An exposed phenylalanine, set in a loop just after two acidic residues, marked the binding site on the target, a putative Ig domain-containing protein from Pseudoalteromonas sp. P1-9. A 65-residue minibinder was mutated against this site. All structures and outcomes described here were computed, and none was tested in the laboratory.

Target sequence: TTAVDVNSSYEYLPEIMLGLNAGSELVFSIENKPDWANFDTTTGKLSGTPTTAGTHSNIVITVSDEFVSSSLNAFEIKVNSAT

Starting binder: SIREKEYYVKVKDVPAIINIKQQDVDGSKLLLASVKMKDKKLKKKYKKELKKVVQELLEEFKKEN

Predicted starting complex, target first:
Amino acid sequence: TTAVDVNSSYEYLPEIMLGLNAGSELVFSIENKPDWANFDTTTGKLSGTPTTAGTHSNIVITVSDEFVSSSLNAFEIKVNSAT
Amino acid sequence: SIREKEYYVKVKDVPAIINIKQQDVDGSKLLLASVKMKDKKLKKKYKKELKKVVQELLEEFKKEN
Repeated sequence: TTAVDVNSSYEYLPEIMLGLNAGSELVFSIENKPDWANFDTTTGKLSGTPTTAGTHSNIVITVSDEFVSSSLNAFEIKVNSAT
Repeated sequence: SIREKEYYVKVKDVPAIINIKQQDVDGSKLLLASVKMKDKKLKKKYKKELKKVVQELLEEFKKEN
């Protein structure tokens, strides 16, 4: 999801299945997180309700295990005015 | 889609199984690795050597694509 209206709920959960049988716990991190959003470092879930229109660019979610870090492609969230 | 490969190696003469997985998530290709050894203490003891072997295997895994 790359767009959301002002005062509407946004949620993104990457469906990552790589760590289920590995015996390693995955840790998630984020760059350029919108200040209206919350980020769950155990699931990679990005969620929140923006109240100001605008565009949040170059958001990068990274998943890491004990030995490797790997990043999703950078994305943006466009917050549209609700007119 | 998921692509994976198991590598059977020895690190300081101790057997290890390294599993490399690639998953396409929303158009991104994610790569992760897991390591299995006899116990967790061996993984911790040889972590530096394991990281080196994992990185070498990641490059080999990418070439097979």

The binder's first helix lay against that phenylalanine, target F67. Its third strand made backbone hydrogen bonds to target D65 and S70, while its second strand reached target P14, E15, M17 and L18. Each candidate was built on and compared with the baseline, the best design up to that point, and its mutations were kept only if it did better.

A33K with V35M was predicted to be very harmful. In the baseline, binder A33 had made the backbone hydrogen bond to target D65, and binder V35 had rested on target F67. The candidate could not be placed reliably. A long lysine may have crowded the strand pairing, but this pair alone could not establish that.

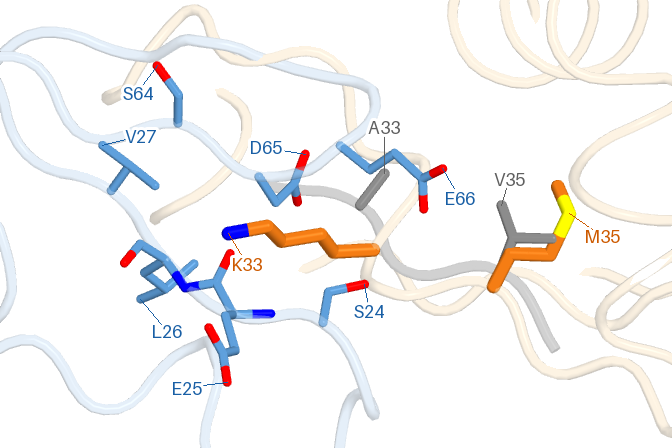
A33K and V35M overlaid on the baseline pose near target S64, D65 and E66, with old side chains gray, new ones orange and target residues blue. Only one of the repeated predictions is pictured each time, with dashes for its possible hydrogen bonds; the text counts only contacts that most of the models share.

D26L with L30F greatly underperformed in silico, and no dependable binding mode emerged. Binder D26 had hydrogen-bonded to target Y12, which a leucine side chain cannot do. Binder L30 had nestled among target I16, V63, S70, S71 and L72, where a rigid ring might not fit. Either mutation could have been responsible.

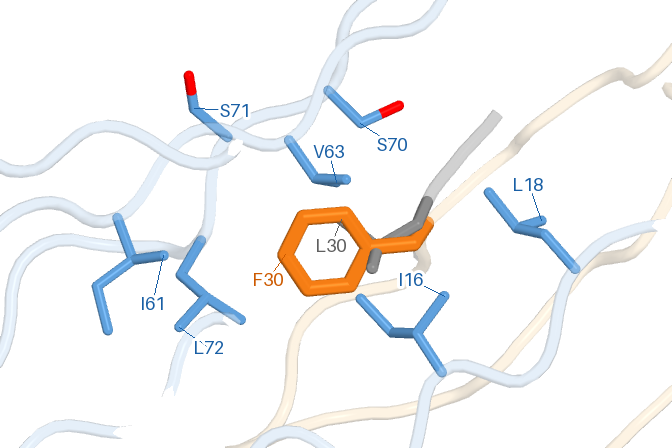
L30F among target I16, V63, S70, S71 and L72.

L30F with L58Y was also predicted to diminish binding sharply, leaving the binder's position uncertain. Besides enlarging binder L30, it put a bulky ring in place of the helix leucine that touched target V68. Two large losses sharing L30F cast suspicion on that mutation without isolating it.

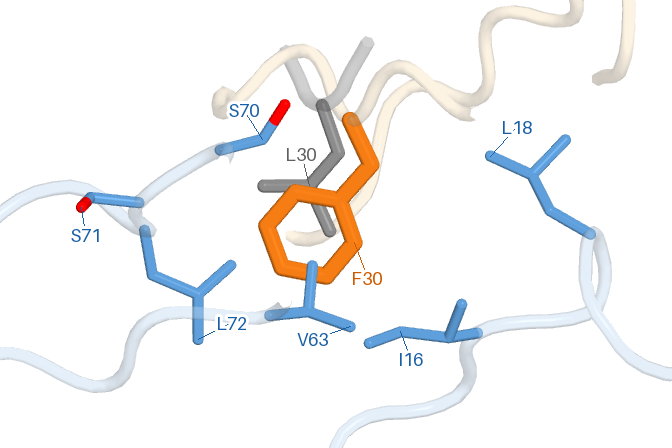
L30F beside target I16, L18, V63 and L72.

L50I was predicted to be harmful. The isoleucine still touched target F67, as the leucine had. Binder K47 stopped packing against target E66, while binder I2 gained target M17 and binder K43 gained target F67. Isoleucine branches closer to the backbone and may have shifted the helix, though the contacts offered no clear explanation.

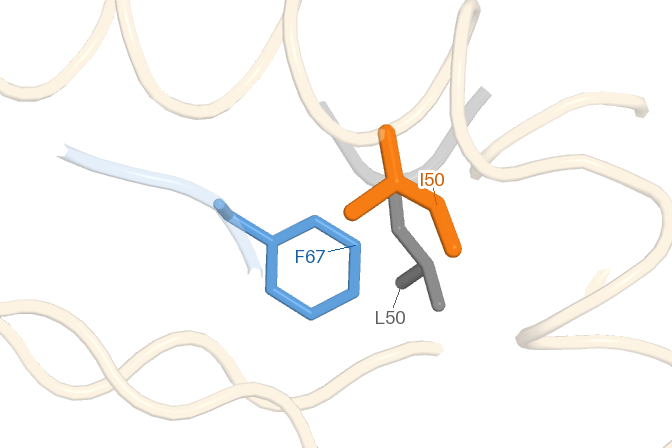
L50I next to target F67.

L30P was predicted to be harmless, with no real gain either. Of the leucine's target partners, proline kept only L72, and binder K21 and Q23 lost their contacts with target L18. Binder Q23 also lost its hydrogen bond to target E15. The contacts did not explain this tolerance, but it suggested that the pocket need not be filled.

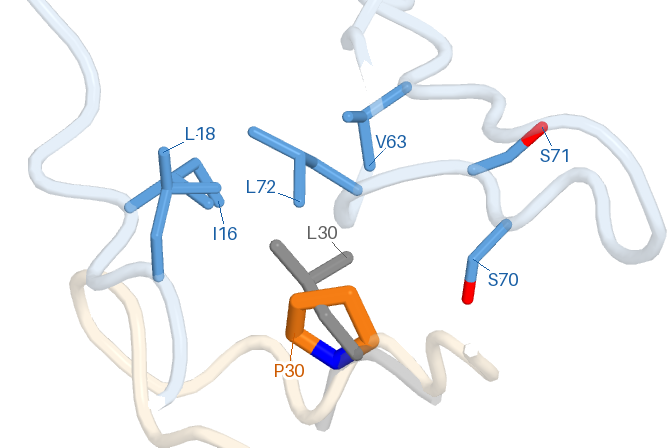
L30P with target I16, V63, S70, S71 and L72.

S28R with K43V was predicted to be very harmful and yielded no trustworthy complex. Binder S28 had sat against target L72 and hydrogen-bonded to both the backbone and side chain of target N73, whereas binder K43 had only grazed target E66. Replacing the small, closely engaged serine seemed the likelier cause, although it was not tested alone.

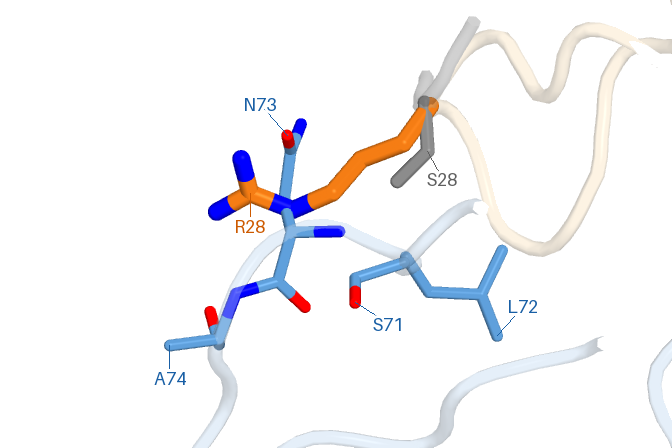
S28R overlaid on the baseline pose near target S71, L72, N73 and A74.

S28D with L50F underperformed in silico by a wide margin. The aspartate kept the hydrogen bonds to target N73, and the phenylalanine still met target F67. Around the binder's loop, however, V25 left target P14, D26 stopped packing on target Y12, and G27 lost its backbone bond to target N73. The aspartate may have unsettled this loop, but L50F could also have contributed.

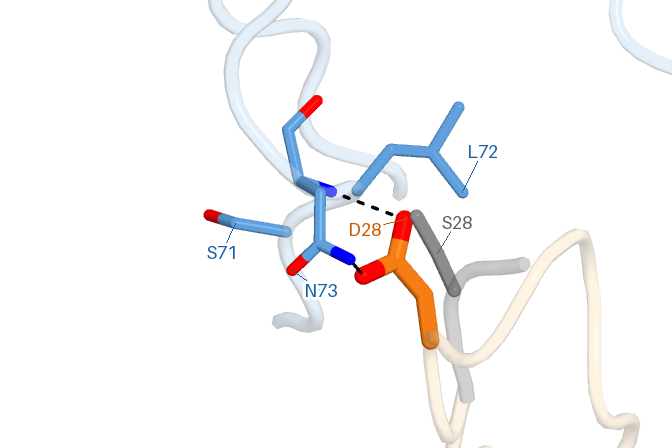
S28D beside target S71, L72 and N73.

L31V with L32Q was predicted to diminish binding. The valine preserved the backbone bond to target S70 and added a contact with target V68. Binder L32 had touched target L18, L26 and D65, of which glutamine retained only L26, and the binder's second strand also lost contact with target L18. A polar amide was plausibly a poor match for this largely nonpolar patch.

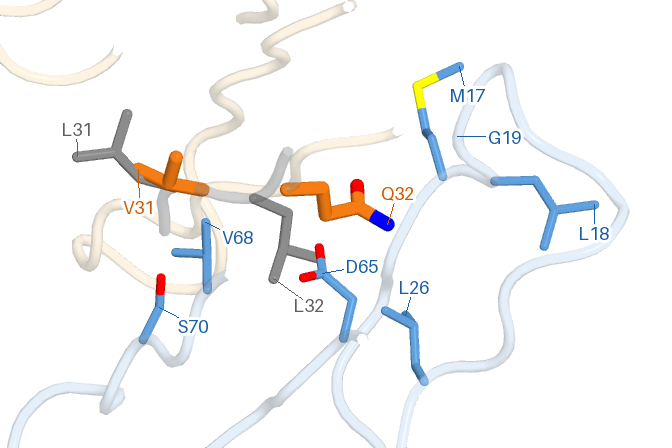
L31V and L32Q near target L18, L26, D65, V68 and S70.

L32V with S34F was predicted to be very harmful. The shorter valine gave up the leucine's partners and touched target L20 instead. Binder S34 had scarcely reached target A22, while the phenylalanine lay against target L20 and A22. These new contacts apparently did not make up for losing target L26 and D65, though the two mutations' effects could not be separated.

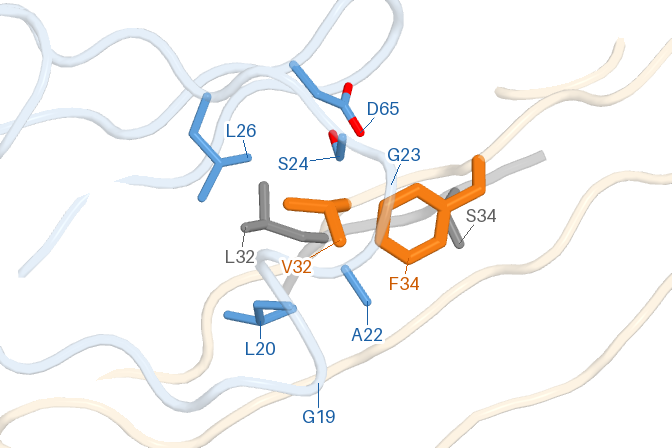
L32V and S34F near target L20, A22, L26 and D65.

L32F outperformed the baseline in silico and replaced it. The ring kept target L26 and exchanged target L18 and D65 for I16 and V63, suggesting that a larger nonpolar side chain reached further into the hydrophobic patch. Binder I2 gained target M17, and binder Q55 gained a hydrogen bond to the backbone of target F67. Binder K21 and Q23 moved off target L18.

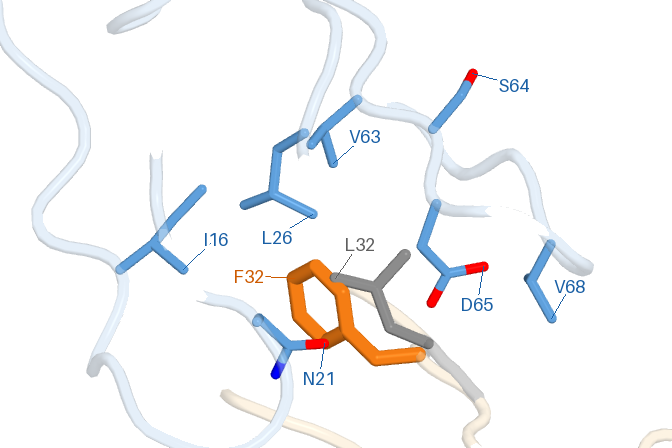
L32F with target I16, L26, V63 and D65.

N19Y was predicted to be harmless but no better, so the baseline remained the L32F design. Binder N19 had no lasting contact with the target, and tyrosine merely brushed target N21. Elsewhere, binder K21 hydrogen-bonded to the backbone of target M17 and binder K43 formed a salt bridge with target E66, without evident benefit.

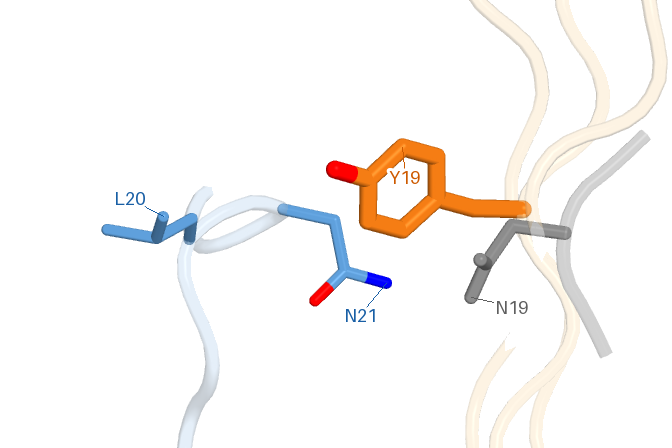
N19Y near target L20 and N21.

K29T with Q55Y performed about as well as the baseline in silico. Threonine, like the lysine before it, hardly touched target S71. Tyrosine maintained the hydrogen bond that binder Q55 had made to the backbone of target F67. One position lay at the margin and the other kept its role, which probably explained the even result.

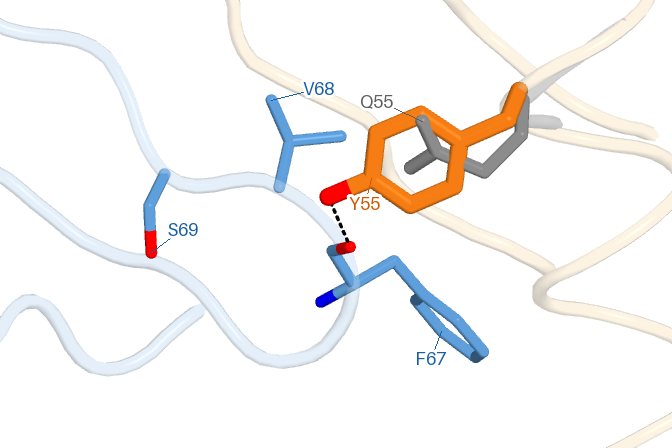
Q55Y beside target F67, V68 and S69.

D26N with F32L was predicted to diminish binding greatly. Asparagine retained the hydrogen bond and packing with target Y12. The restored leucine touched target L26, V63 and D65 but not I16, and binder Q55 lost its bond to target F67. Undoing L32F likely accounted for part of the drop, and removing the charge of binder D26 may have added to it.

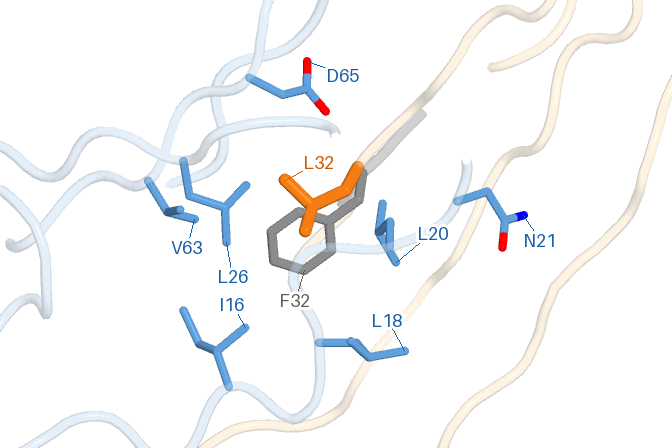
F32L among target I16, L26, V63 and D65.

I2F with V35M was predicted to be neutral. Binder position 2 lost its contact with target M17, while methionine took over the valine's place on target F67. The salt bridge to target E66 passed from binder K47 to K43. Tolerance of V35M here pointed to A33K as the cause of the earlier loss, although the baseline had since changed.

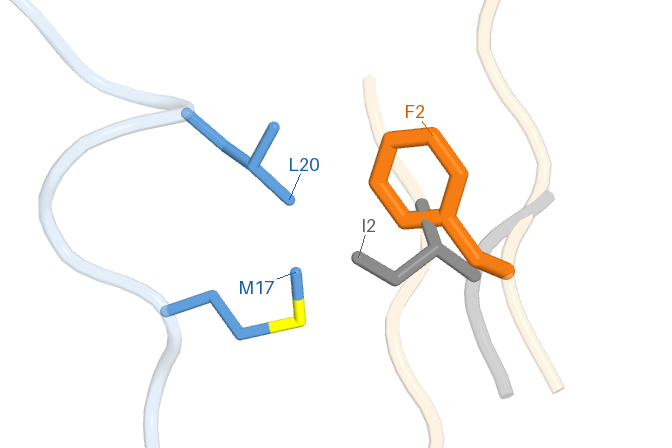
I2F near target M17 and L20.

G27V underperformed in silico. Binder G27 had made a backbone hydrogen bond to target N73, whereas valine only leaned against that residue. Binder S28 lost its bond to the side chain of target N73, binder D26 its packing on target Y12, and binder F32 its contact with target I16. The loop probably needed a backbone shape that glycine adopts more easily than valine.

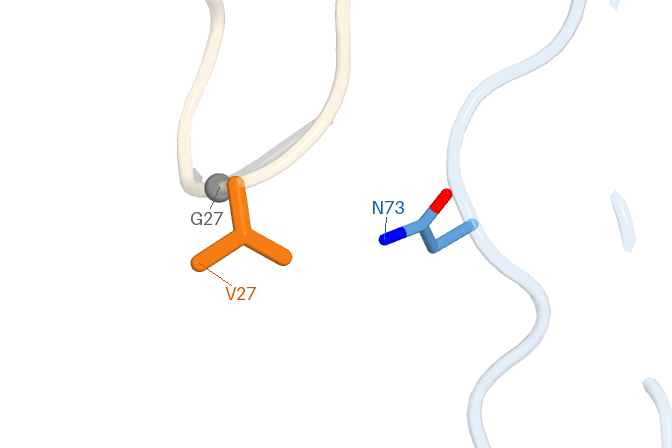
G27V next to target N73.

L30Y was predicted to be very harmful. The leucine's fit among target I16, V63, S70, S71 and L72 gave way to a complex that could not be modelled reliably. Together with both L30F candidates and the tolerated proline, this single mutation implied that the pocket accepted a smaller residue but had no room for an aromatic ring.

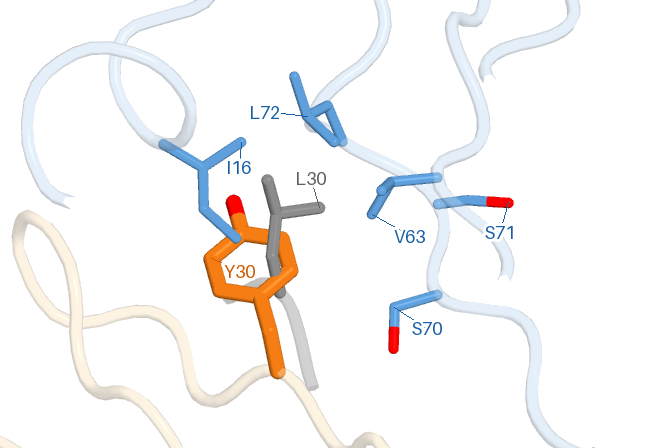
L30Y among target I16, V63, S70, S71 and L72.

K29R made no appreciable difference in silico. Lysine had only skimmed target S71, and arginine skimmed target S70 and S71. As with threonine, the side chain seemed to point mostly away from the interface, unlike its neighbours on the strand, binder S28 and L30.

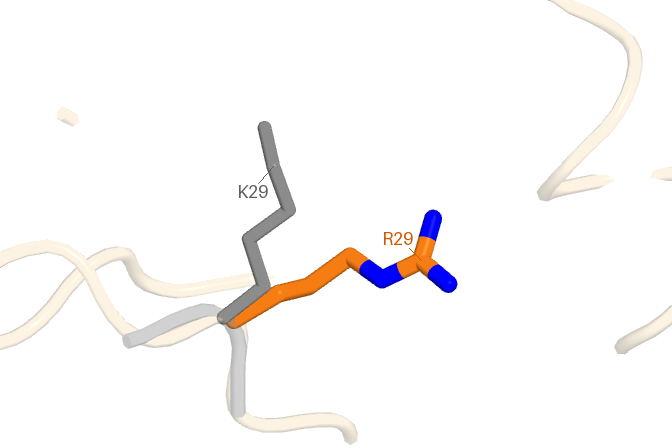
K29R, with no target residue close enough to be drawn.

N19L was predicted to be harmless and brought no gain. Neither asparagine nor leucine held a steady contact with the target. In agreement with N19Y, a more hydrophobic side chain here apparently had little to bury itself against.

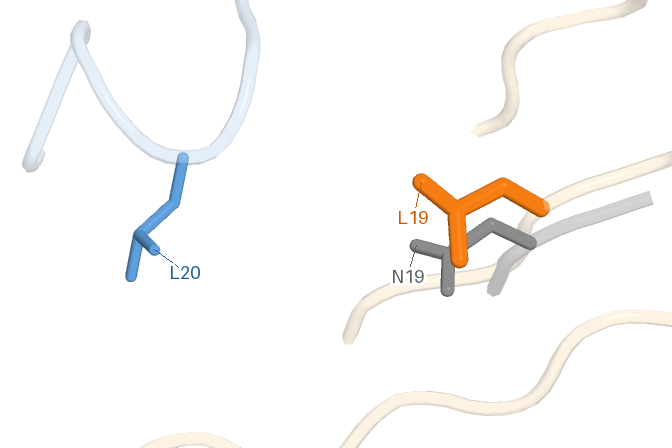
N19L near target L20.

K21L with L31Y was predicted to boost binding and became the baseline. Binder K21 had been resting on target L20, but leucine made no persistent contact. Tyrosine kept the backbone hydrogen bond from binder position 31 to target S70 and also packed against that serine. The added packing may have helped, as might a leucine better suited to the binder's own fold, but neither mutation was tested alone.

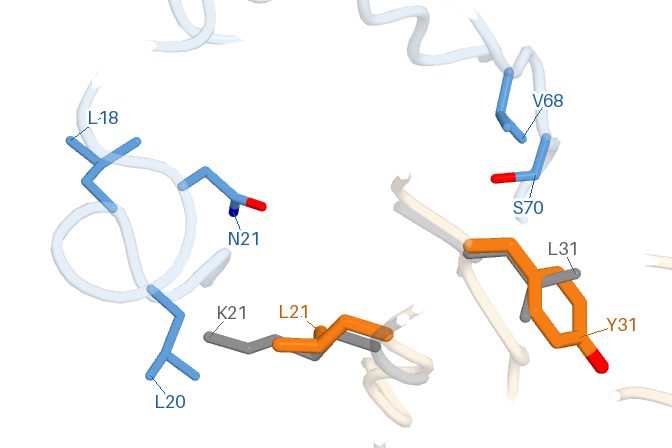
K21L and L31Y near target L18, L20, V68 and S70.

That design, carrying K21L, L31Y and L32F, was the best overall. It far outperformed the starting binder in silico, and its interface was predicted with confidence.

Final binder: SIREKEYYVKVKDVPAIINILQQDVDGSKLYFASVKMKDKKLKKKYKKELKKVVQELLEEFKKEN

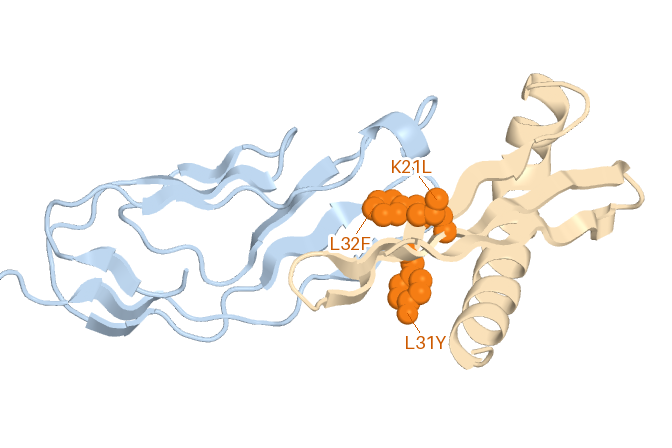
The final complex, with the target pale blue, the binder pale orange and the side chains at K21L, L31Y and L32F shown as orange spheres.

For this target, the predictions favored a binder strand hydrogen-bonded through its backbone to target S70 and D65, with hydrophobic side chains sized to their pockets. Binder position 32 did best with phenylalanine against target I16, L26 and V63, whereas position 30 suited leucine and tolerated proline. Tyrosine at binder position 31 was favored in combination with leucine at 21. Binder D26, G27 and S28 were best left to hydrogen-bond to target Y12 and N73. Target F67 was covered by binder V35, or methionine there, and by the helix, where L50 was preferred to isoleucine and a lysine paired with target E66.

The predictions argued against aromatic rings at binder position 30 and valine at 27. Less certainly, because the mutations came in pairs, they disfavored a small or polar residue at 32, a charged one at 28, lysine at 33 and loss of the aspartate at 26. Binder positions 19 and 29 accepted the substitutions tried but offered no predicted gain.